The target is ecotin from Strigomonadinae.

Target sequence: MAYCTVDIDYAEPVEGNKRIIFALDPFDPSFEAAHCRLQLIPGRMVELARADASSAPTLGGTVEEMLLESGPTCYFVDLAEELVMTRIALHAAADEEKVRHFVPLADAPVFRYNSRFPVVVYLPEDAELRYSVWTSGGEMTAQEE

Starting minibinder sequence: RRFLARVDLDGYVLFFFFNSDDEDDENGYYILLIIDKNGRLYQFRLSREQYREIEDAIEALQQ

The predicted pose of the binder on its target:
């Protein structure tokens, strides 16, 4: 019997974009749903003066979770080109030393953790994707008066 | 879409699903997604017979 490869769920990225695909570590499904979250942290490596890097600049943009017509979800990243600084930059020192610094999306979003599906992310070719896995320490009941 | 199984083999991750538009599953089909070590995705639409052959092959490898 012959097997046929098809691109049925996840399309190739449009020009100017790339696709990153990975699998999450599996946990018990109910534990994943209740206690695990996935934070997607797209960003760009940018050359900055050391003082500017220390100010922790961010990028504007979005991460959209999209339900495909075929049923699975994927993520589309839009990143602005302009940096957002937390302090006003001083007059430019043209010969100031530059460092490469990862500038993340501001308020990088948190999503459901589901190891039963691959994580598929479309993002600009010049971007880098980082991610964090969050787990809760448990539930506590708040004390009533 | 219904998740059937995930199999981690030799640095590959395989995801199996069953997809159907109706409640009877008569017109449903199977999907196999494979992620390799380099993050490449392979996508297959499988007939029931093809799914069974792959399931049998995986069981043989895991003995």
């Amino acid at each position: 019997m012959a097997y046929c490869t098809v691109d049925i769920d996840y399309a190739e990225p449009v020009e100017g974009n790339k696709r990153i695909i990975f699998a999450l570590d599996p946990f018990d499904p109910s534990f994943e749903a209740a206690h695990c979250r996935l934070q997607l942290i797209p960003g760009r490596m940018v050359e900055l003066a050391r003082a500017d890097a220390s100010s922790a600049p961010t990028l504007g943009g979005t991460v959209e979770e999209m339900l495909l017509e075929s049923g699975p979800t994927c993520y589309f990243v839009d990143l602005a080109e302009e940096l957002v600084m937390t302090r006003i930059a001083l007059h430019a020192a043209a010969d100031e030393e530059k460092v490469r610094h990862f500038v993340p999306l501001a308020d990088a979003p948190v999503f459901r953790y589901n190891s039963r599906f691959p994580v598929v992310v479309y993002l600009p070719e010049d971007a880098e994707l980082r991610y964090s896995v969050w787990t809760s320490g448990g539930e506590m009941t708040a004390q009533e008066e | 879409r219904r998740f059937l199984a995930r199999v981690d083999l030799d640095g590959y991750v395989l995801f199996f699903f069953f997809n159907s538009d109706d409640e009877d599953d008569e017109n449903g089909y199977y999907i196999l997604l494979i992620i390799d070590k380099n993050g490449r995705l392979y996508q297959f639409r499988l007939s029931r017979e093809q799914y069974r052959e792959i399931e049998d092959a995986i069981e043989a490898l895991q003995q």

All structures and binding outcomes here come from prediction, and none has been measured.

With Gln43 to Leu, Phe44 to Tyr and Leu46 to His, all on the binder's fourth strand, the predicted complex seems far more loosely bound. Gln43 hydrogen-bonds to the target's backbone at Val6, Asp9 and Tyr10, whereas Leu43 only grazes target Asp7. Tyr44 gives up the contact with target Thr5, and His46 loses hold of target Tyr3. The binder settles differently, with its Tyr42 now against Thr5. The strand's grip on the target's N-terminal stretch appears disrupted, though no single swap can be blamed. The starting sequence remains the working design.

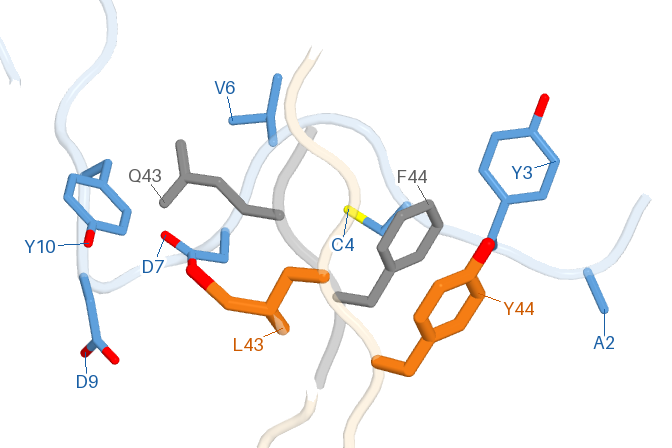
Gln43 to Leu and Phe44 to Tyr near target Tyr3, Val6, Asp9 and Tyr10, with old side chains in gray, new ones in orange and target residues in blue. In every panel, a dashed line is a polar contact in that particular model; a bond that most other predictions lack is treated as absent in the text.

Once Phe15 is swapped to Met on the second strand, the modelled interaction with the target is undermined. The phenyl ring rests against target Arg116, Phe117 and Pro118, and methionine no longer reaches the proline. Binder Ile35 also loses touch with target Phe22 and Ala23, and binder Ile31 with target Ile8. A thin, flexible chain probably fills this space less well than a flat ring. Phe15 stays.

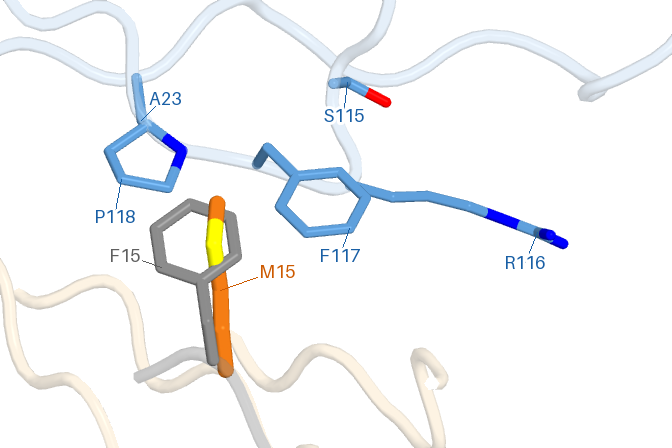
Phe15 to Met beside target Arg116, Phe117 and Pro118.

For Ile35 to Leu, on the third strand, predicted binding is up. Both side chains lie against target Ile21, Phe22 and Ala23, and leucine actually drops the contact with target Pro118, so the contacts alone do not explain the gain. Leucine branches one carbon farther from the backbone, which may suit the shape of this nonpolar patch. Leu35 joins the working design.

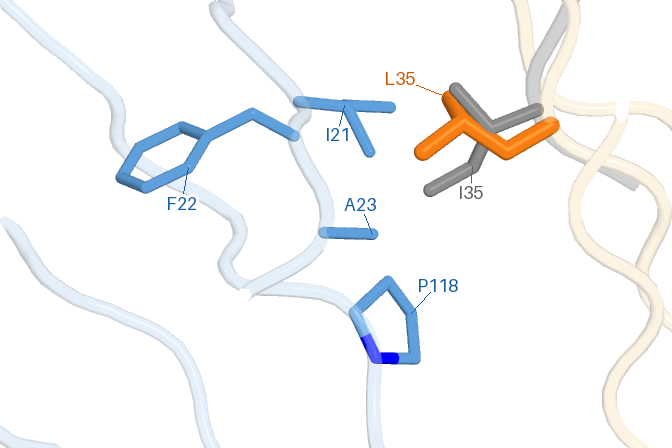
Ile35 to Leu with target Ile21, Phe22, Ala23 and Pro118.

Changing that same position, Leu35 to Asp, sharply weakens predicted affinity. No reliable bound arrangement emerges, so there are no new contacts to read. Aspartate resembles leucine in outline but is charged, and the likely problem is the cost of taking a carboxylate out of water to face target Ile21, Phe22 and Ala23. Leu35 is kept.

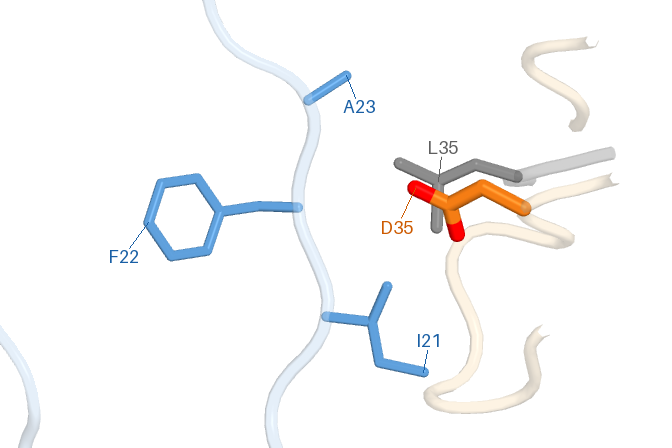
Leu35 to Asp by target Ile21, Phe22 and Ala23.

With Phe15 to Trp, Phe17 to Tyr and Glu26 to Pro, the modelled complex seems more tightly bound. On the second strand, Trp15 keeps the contacts with target Arg116, Phe117 and Pro118, extends to Ala23 and hydrogen-bonds to the backbone of Ser115. Tyr17 stays against target Phe117 and adds a hydrogen bond to the backbone of Arg116. Binder position 26, in a loop, has no lasting contact with the target either way. Elsewhere, binder Arg1 meets target Phe117, and binder Gln43 gains a hydrogen bond to target Asp9.

Both new rings offer a hydrogen-bond donor as well as aromatic surface, a plausible match for a loop with exposed backbone. The credit cannot be divided among the swaps, and all three enter the working design.

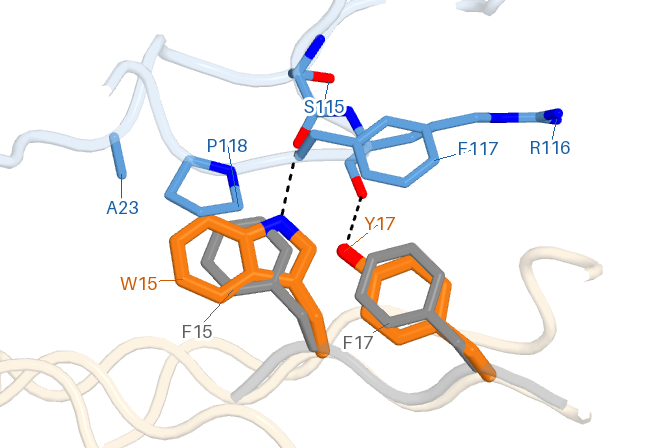
Phe15 to Trp and Phe17 to Tyr along target Ser115, Arg116, Phe117 and Pro118.

After Arg45 to Ala on the fourth strand, the predicted interaction is roughly preserved. Arginine only brushes target Val6, while alanine sits against target Cys4 and pairs with it backbone to backbone, a bond that needs no long side chain. Meanwhile binder Arg1 leaves target Phe117, and binder Gln43 loses its bond to the backbone of target Asp9. The arginine side chain appears to contribute little, but with no gain the working design keeps it.

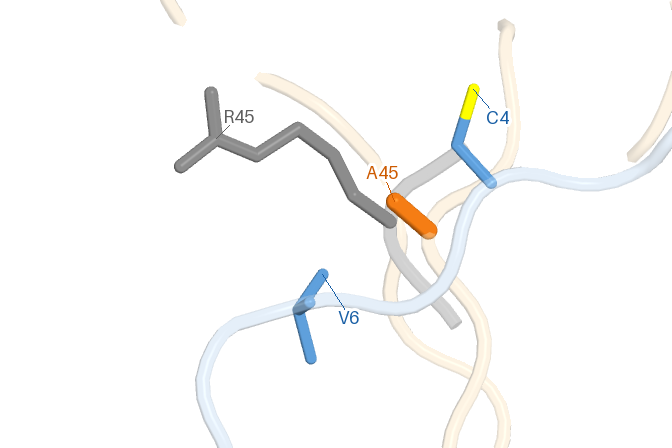
Arg45 to Ala near target Cys4 and Val6.

The prediction for Glu49 to Asp, in the binder's helix, is that binding stays flat. Either residue touches target Met1, at the very start of the chain. The swap keeps the charge and removes one methylene, which this peripheral contact seems to tolerate. Glu49 stays.

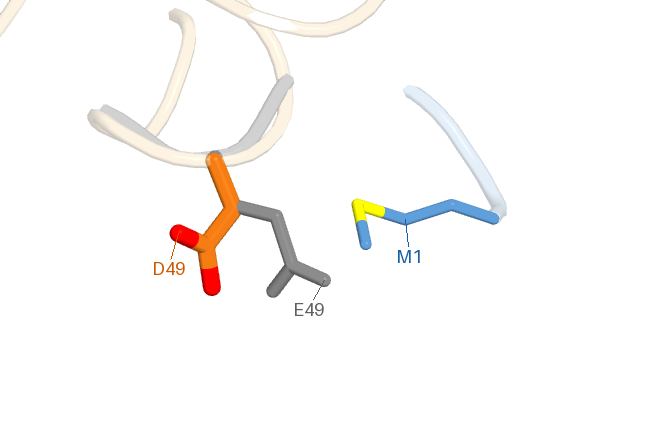
Glu49 to Asp next to target Met1.

Swapping Tyr17 to Met weakens the computed affinity. Methionine still touches target Phe117, but it has neither a ring nor a hydroxyl, and the hydrogen bond to the backbone of target Arg116 disappears. Binder Arg1 also comes off Phe117, and binder Gln43 loses its contact with target Ile8 and a hydrogen bond to target Asp9. Nonpolar contact alone seems insufficient to replace tyrosine, which remains in the working design.

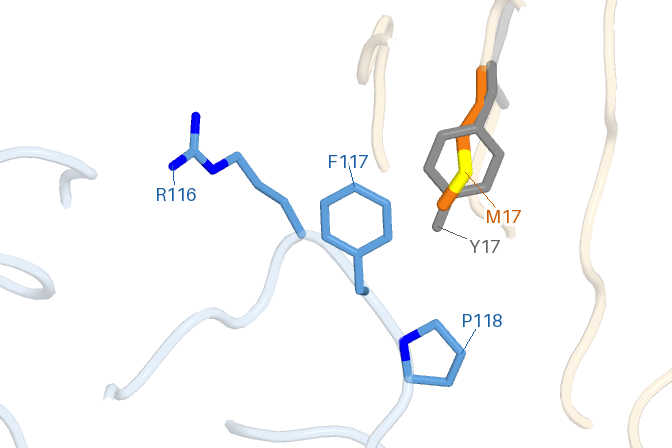
Tyr17 to Met beside target Arg116, Phe117 and Pro118.

With Gln43 to Glu, the complex is predicted to be more loosely bound. Glutamine lies along target Val6 and Ile8 and hydrogen-bonds to Asp9, including its backbone. Glutamate keeps none of this and merely skims target Thr5. The two are nearly the same size, but glutamate's side chain cannot donate a hydrogen bond, and its negative charge is probably repelled by target Asp7 and Asp9. Gln43 is retained.

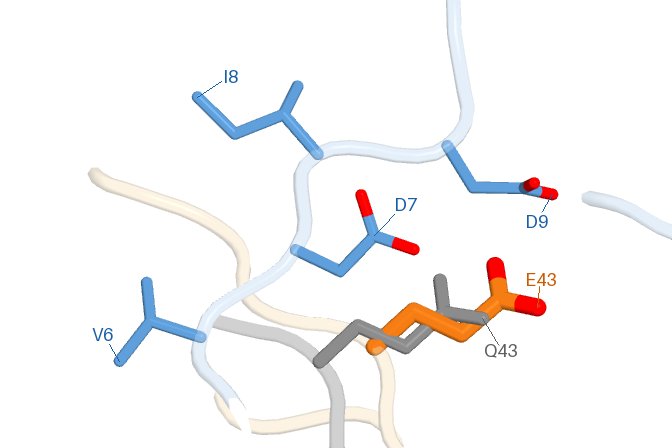
Gln43 to Glu along target Val6, Asp7, Ile8 and Asp9.

Once Ile54 is changed to Tyr in the helix, the modelled interaction is about as strong as in the working design. Both residues lean on target Tyr3, and the tyrosine also hydrogen-bonds to it. An added bond need not help: near the edge of an interface, it may simply replace one that both partners could make with water. Ile54 stays.

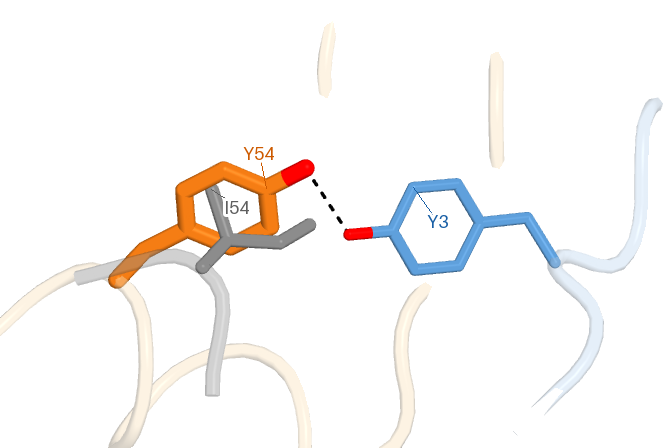
Ile54 to Tyr against target Tyr3.

For Arg6 to Lys, on the first strand, predicted binding is far down. Lysine keeps the positive charge and still hydrogen-bonds to the target's backbone at Leu24 and Ser115, but it loses arginine's contact with target Pro26. Farther off, binder Gln43 loses its bond to the backbone of target Asp9, and binder Gln50 leaves target Tyr3. Arginine's broad, flat guanidinium group may bridge the two backbone sites and cover the proline in a way that lysine's small amine cannot. The working design keeps Arg6.

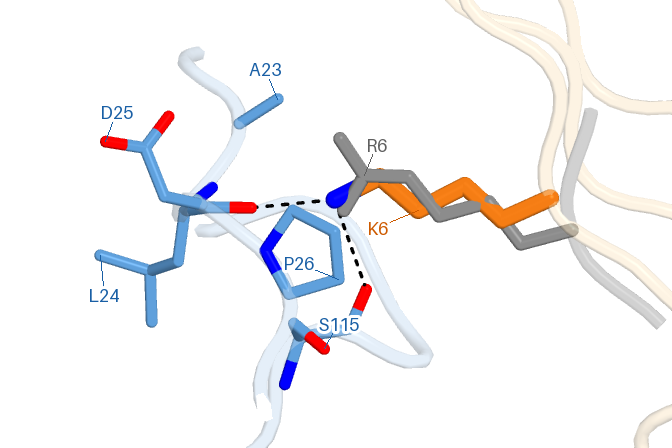
Arg6 to Lys among target Leu24, Pro26 and Ser115.

The variant combining Arg1 to Met, Trp15 to Phe and Gln50 to Glu leaves predicted affinity about where it is. At the binder's N-terminus, Met1 touches target Ile8 instead of Phe117. Phe15 holds on to target Arg116, Phe117 and Pro118 but gives up Ala23 and the bond to Ser115. In the helix, Glu50 loses glutamine's contacts with target Met1, Ala2 and Tyr3.

The binder also repositions: its Tyr17 reaches target Ile8 and its Tyr29 hydrogen-bonds to target Asp7, while its Gln43 stops bonding to target Asp9. The new contacts may offset the losses, so none of the swaps is shown to be neutral by itself. None is carried forward.

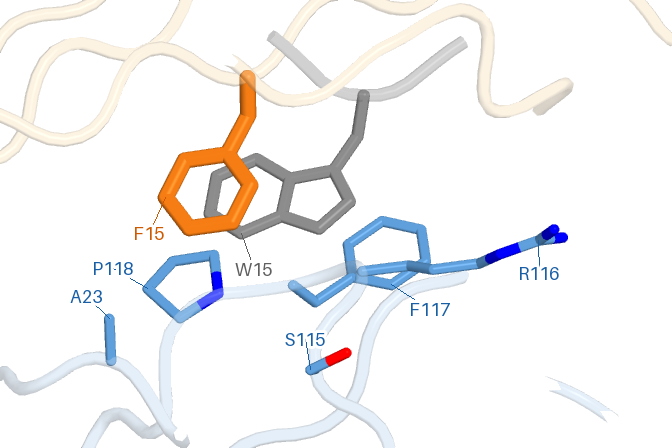
Trp15 to Phe with target Ala23, Ser115, Arg116, Phe117 and Pro118.

With Phe3 to Leu on the first strand, the computed complex seems much more loosely bound. Both residues touch target Arg116, so the contacts give no clear reason for so large a drop. An aromatic face can attract arginine's positive charge through a cation–π interaction, which leucine cannot offer, and the ring may also support the binder's own fold. Phe3 stays.

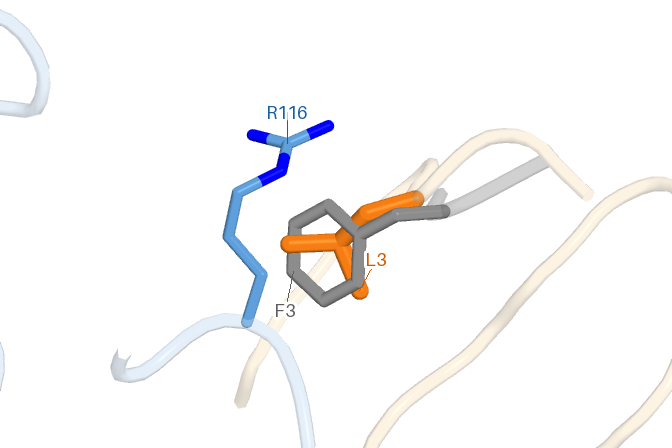
Phe3 to Leu beside target Arg116.

Once Trp15 is swapped to Met, the predicted interaction is severely undermined. Methionine reaches target Arg116, Phe117 and Pro118, but the contact with Ala23 and the hydrogen bond to the backbone of Ser115 are gone. Binder Gln43 also loses hold of target Ile8 and the backbone of Asp9. Methionine now fares worse than both phenylalanine and tryptophan here, which suggests that the site needs a broad, rigid ring. Trp15 is kept.

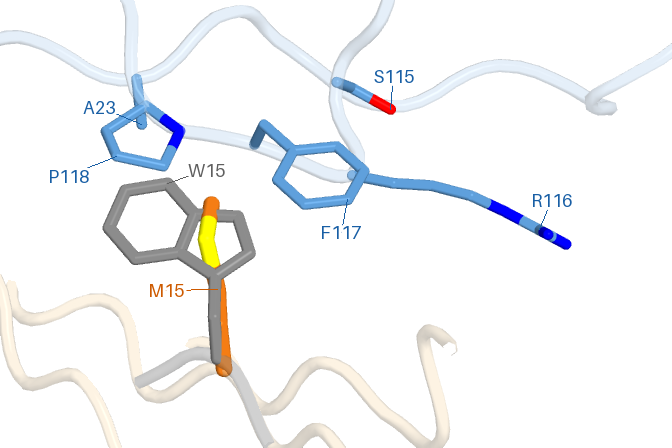
Trp15 to Met amid target Ala23, Ser115, Arg116, Phe117 and Pro118.

For Glu49 to Met, modelled binding is essentially flat. The contact with target Met1 persists when the acidic side chain becomes nonpolar. Since glutamate, aspartate and methionine perform alike, this helix position probably contributes little through either charge or burial. The working design is unchanged.

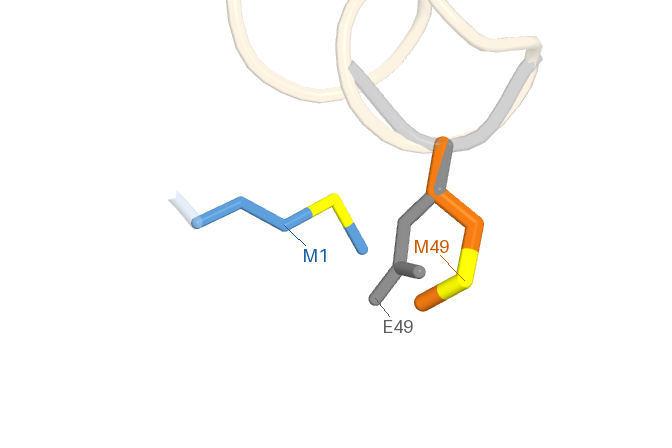
Glu49 to Met next to target Met1.

Making Arg6 to Val, Val13 to Phe and Leu46 to Trp together greatly weakens predicted affinity, and the binder has no dependable placement on the target. Valine cannot supply Arg6's side-chain bonds to the backbone of target Leu24 and Ser115. The other swaps put bulky rings where Val13, on the second strand, meets target Ala23 and where Leu46 meets target Tyr3, so crowding is possible. The earlier lysine result makes the loss of Arg6 a suspect, but the effects cannot be separated. All three swaps are dropped.

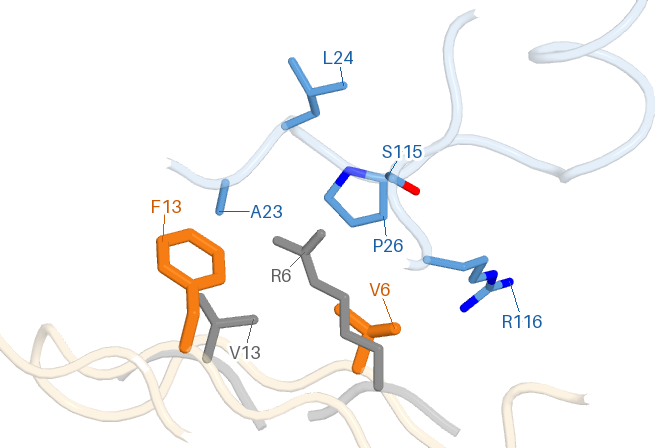
Arg6 to Val and Val13 to Phe near target Ala23, Leu24, Pro26 and Ser115.

With Phe3 to Asp, Gln43 to Lys and Arg45 to Ile, the predicted complex seems far more loosely bound. Asp3 fails to hold target Arg116 despite their opposite charges. Lys43 forms a salt bridge with target Asp9, touches Ile8 and pairs with the backbone of Thr5, while Ile45 only skirts target Met1, Ala2 and Tyr3. Binder Arg1 and Gln50 also lose target Phe117 and Tyr3, respectively. Removing the ring at position 3 is a plausible cause, given the leucine variant, but it is not isolated here. The salt bridge does not rescue the combination, and the working design stands.

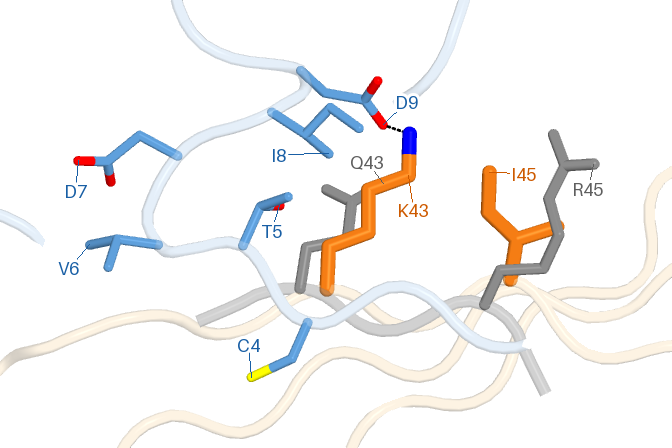
Gln43 to Lys and Arg45 to Ile along target Cys4 through Asp9.

After Tyr17 to Arg, the modelled interaction is heavily undermined. Arginine stays against target Phe117, forms a salt bridge with Asp9 and hydrogen-bonds to the backbone of Ser70, but it abandons the backbone of Arg116. Binder Arg1 moves from target Phe117 to Ser70, and binder Gln43 loses target Ile8. As with methionine, the ring and the bond to Arg116 are both missing, and the new polar contacts apparently cannot compensate. Tyr17 stays.

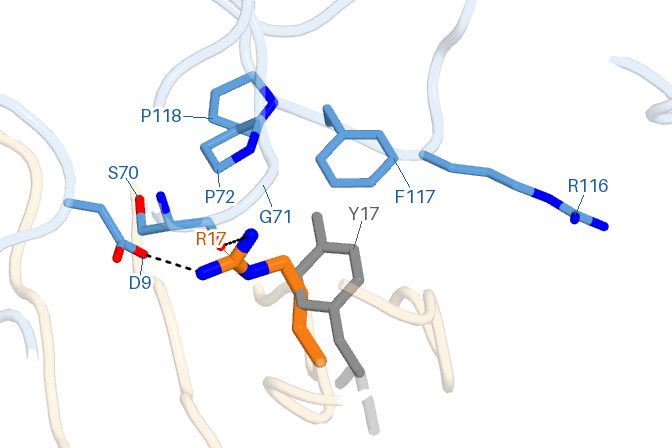
Tyr17 to Arg among target Asp9, Ser70, Arg116 and Phe117.

For Gly39 to Asn, on the fourth strand, predicted binding is up. Both residues make only glancing contact with target Ile21, so the contacts leave the gain unexplained. Asparagine tolerates many of the backbone angles that glycine adopts while being less flexible, and it may steady this part of the binder. Asn39 joins the working design.

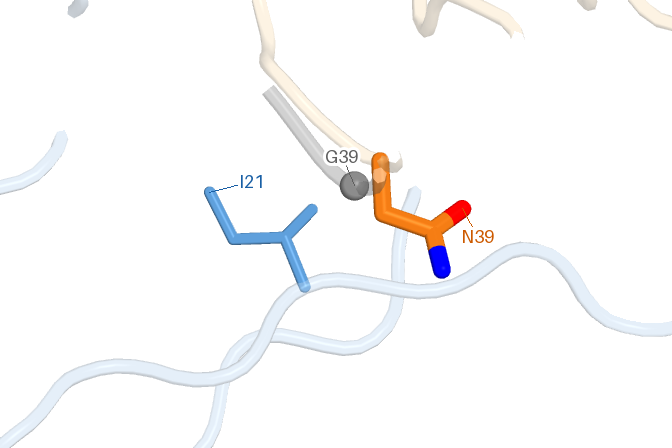
Gly39 to Asn near target Ile21.

That variant is the best overall. It carries Phe15 to Trp, Phe17 to Tyr, Glu26 to Pro, Ile35 to Leu and Gly39 to Asn, and it is predicted to bind far better than the starting design, with a confidently modelled interface.

Final minibinder sequence: RRFLARVDLDGYVLWFYFNSDDEDDPNGYYILLILDKNNRLYQFRLSREQYREIEDAIEALQQ

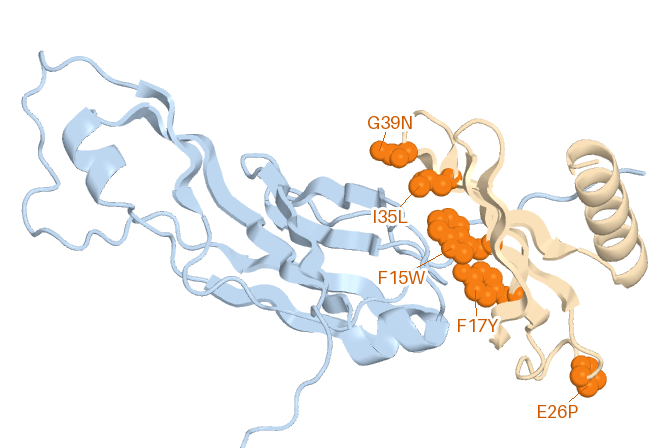
The whole final complex, with the target in pale blue, the binder in pale orange and the side chains that differ from the start as orange spheres.

The predictions favor a binder that meets the target's Ser115 to Pro118 loop with aromatic rings. Binder position 3 does best with phenylalanine against target Arg116. Position 15 needs a large ring, with tryptophan also reaching target Ala23 and the backbone of Ser115, although phenylalanine holds up in one combination. Position 17 prefers tyrosine to methionine or arginine, lying against target Phe117 and bonding to the backbone of Arg116. At binder position 6, arginine links the target's Leu24 and Ser115 backbones and covers Pro26, and even lysine is a poor substitute.

Over target Ile21, Phe22 and Ala23, the models favor nonpolar side chains, especially leucine at binder position 35, flanked by the binder's Val13 and Leu41. Asparagine is preferred to glycine at nearby position 39. Along the target's N-terminal stretch, the binder's fourth strand pairs with the backbone at Cys4 and Val6, and a neutral glutamine at position 43 engages Asp9. Binder positions 45, 49 and 54 tolerate the single swaps tried, without predicted benefit.

The swaps to avoid, by these predictions, are those that replace the rings at binder positions 3, 15 or 17 with nonaromatic chains, remove Arg6, or put an acid at position 35 or 43. An extra salt bridge or hydrogen bond is no assurance of tighter predicted binding, particularly when an aromatic contact is given up along the way.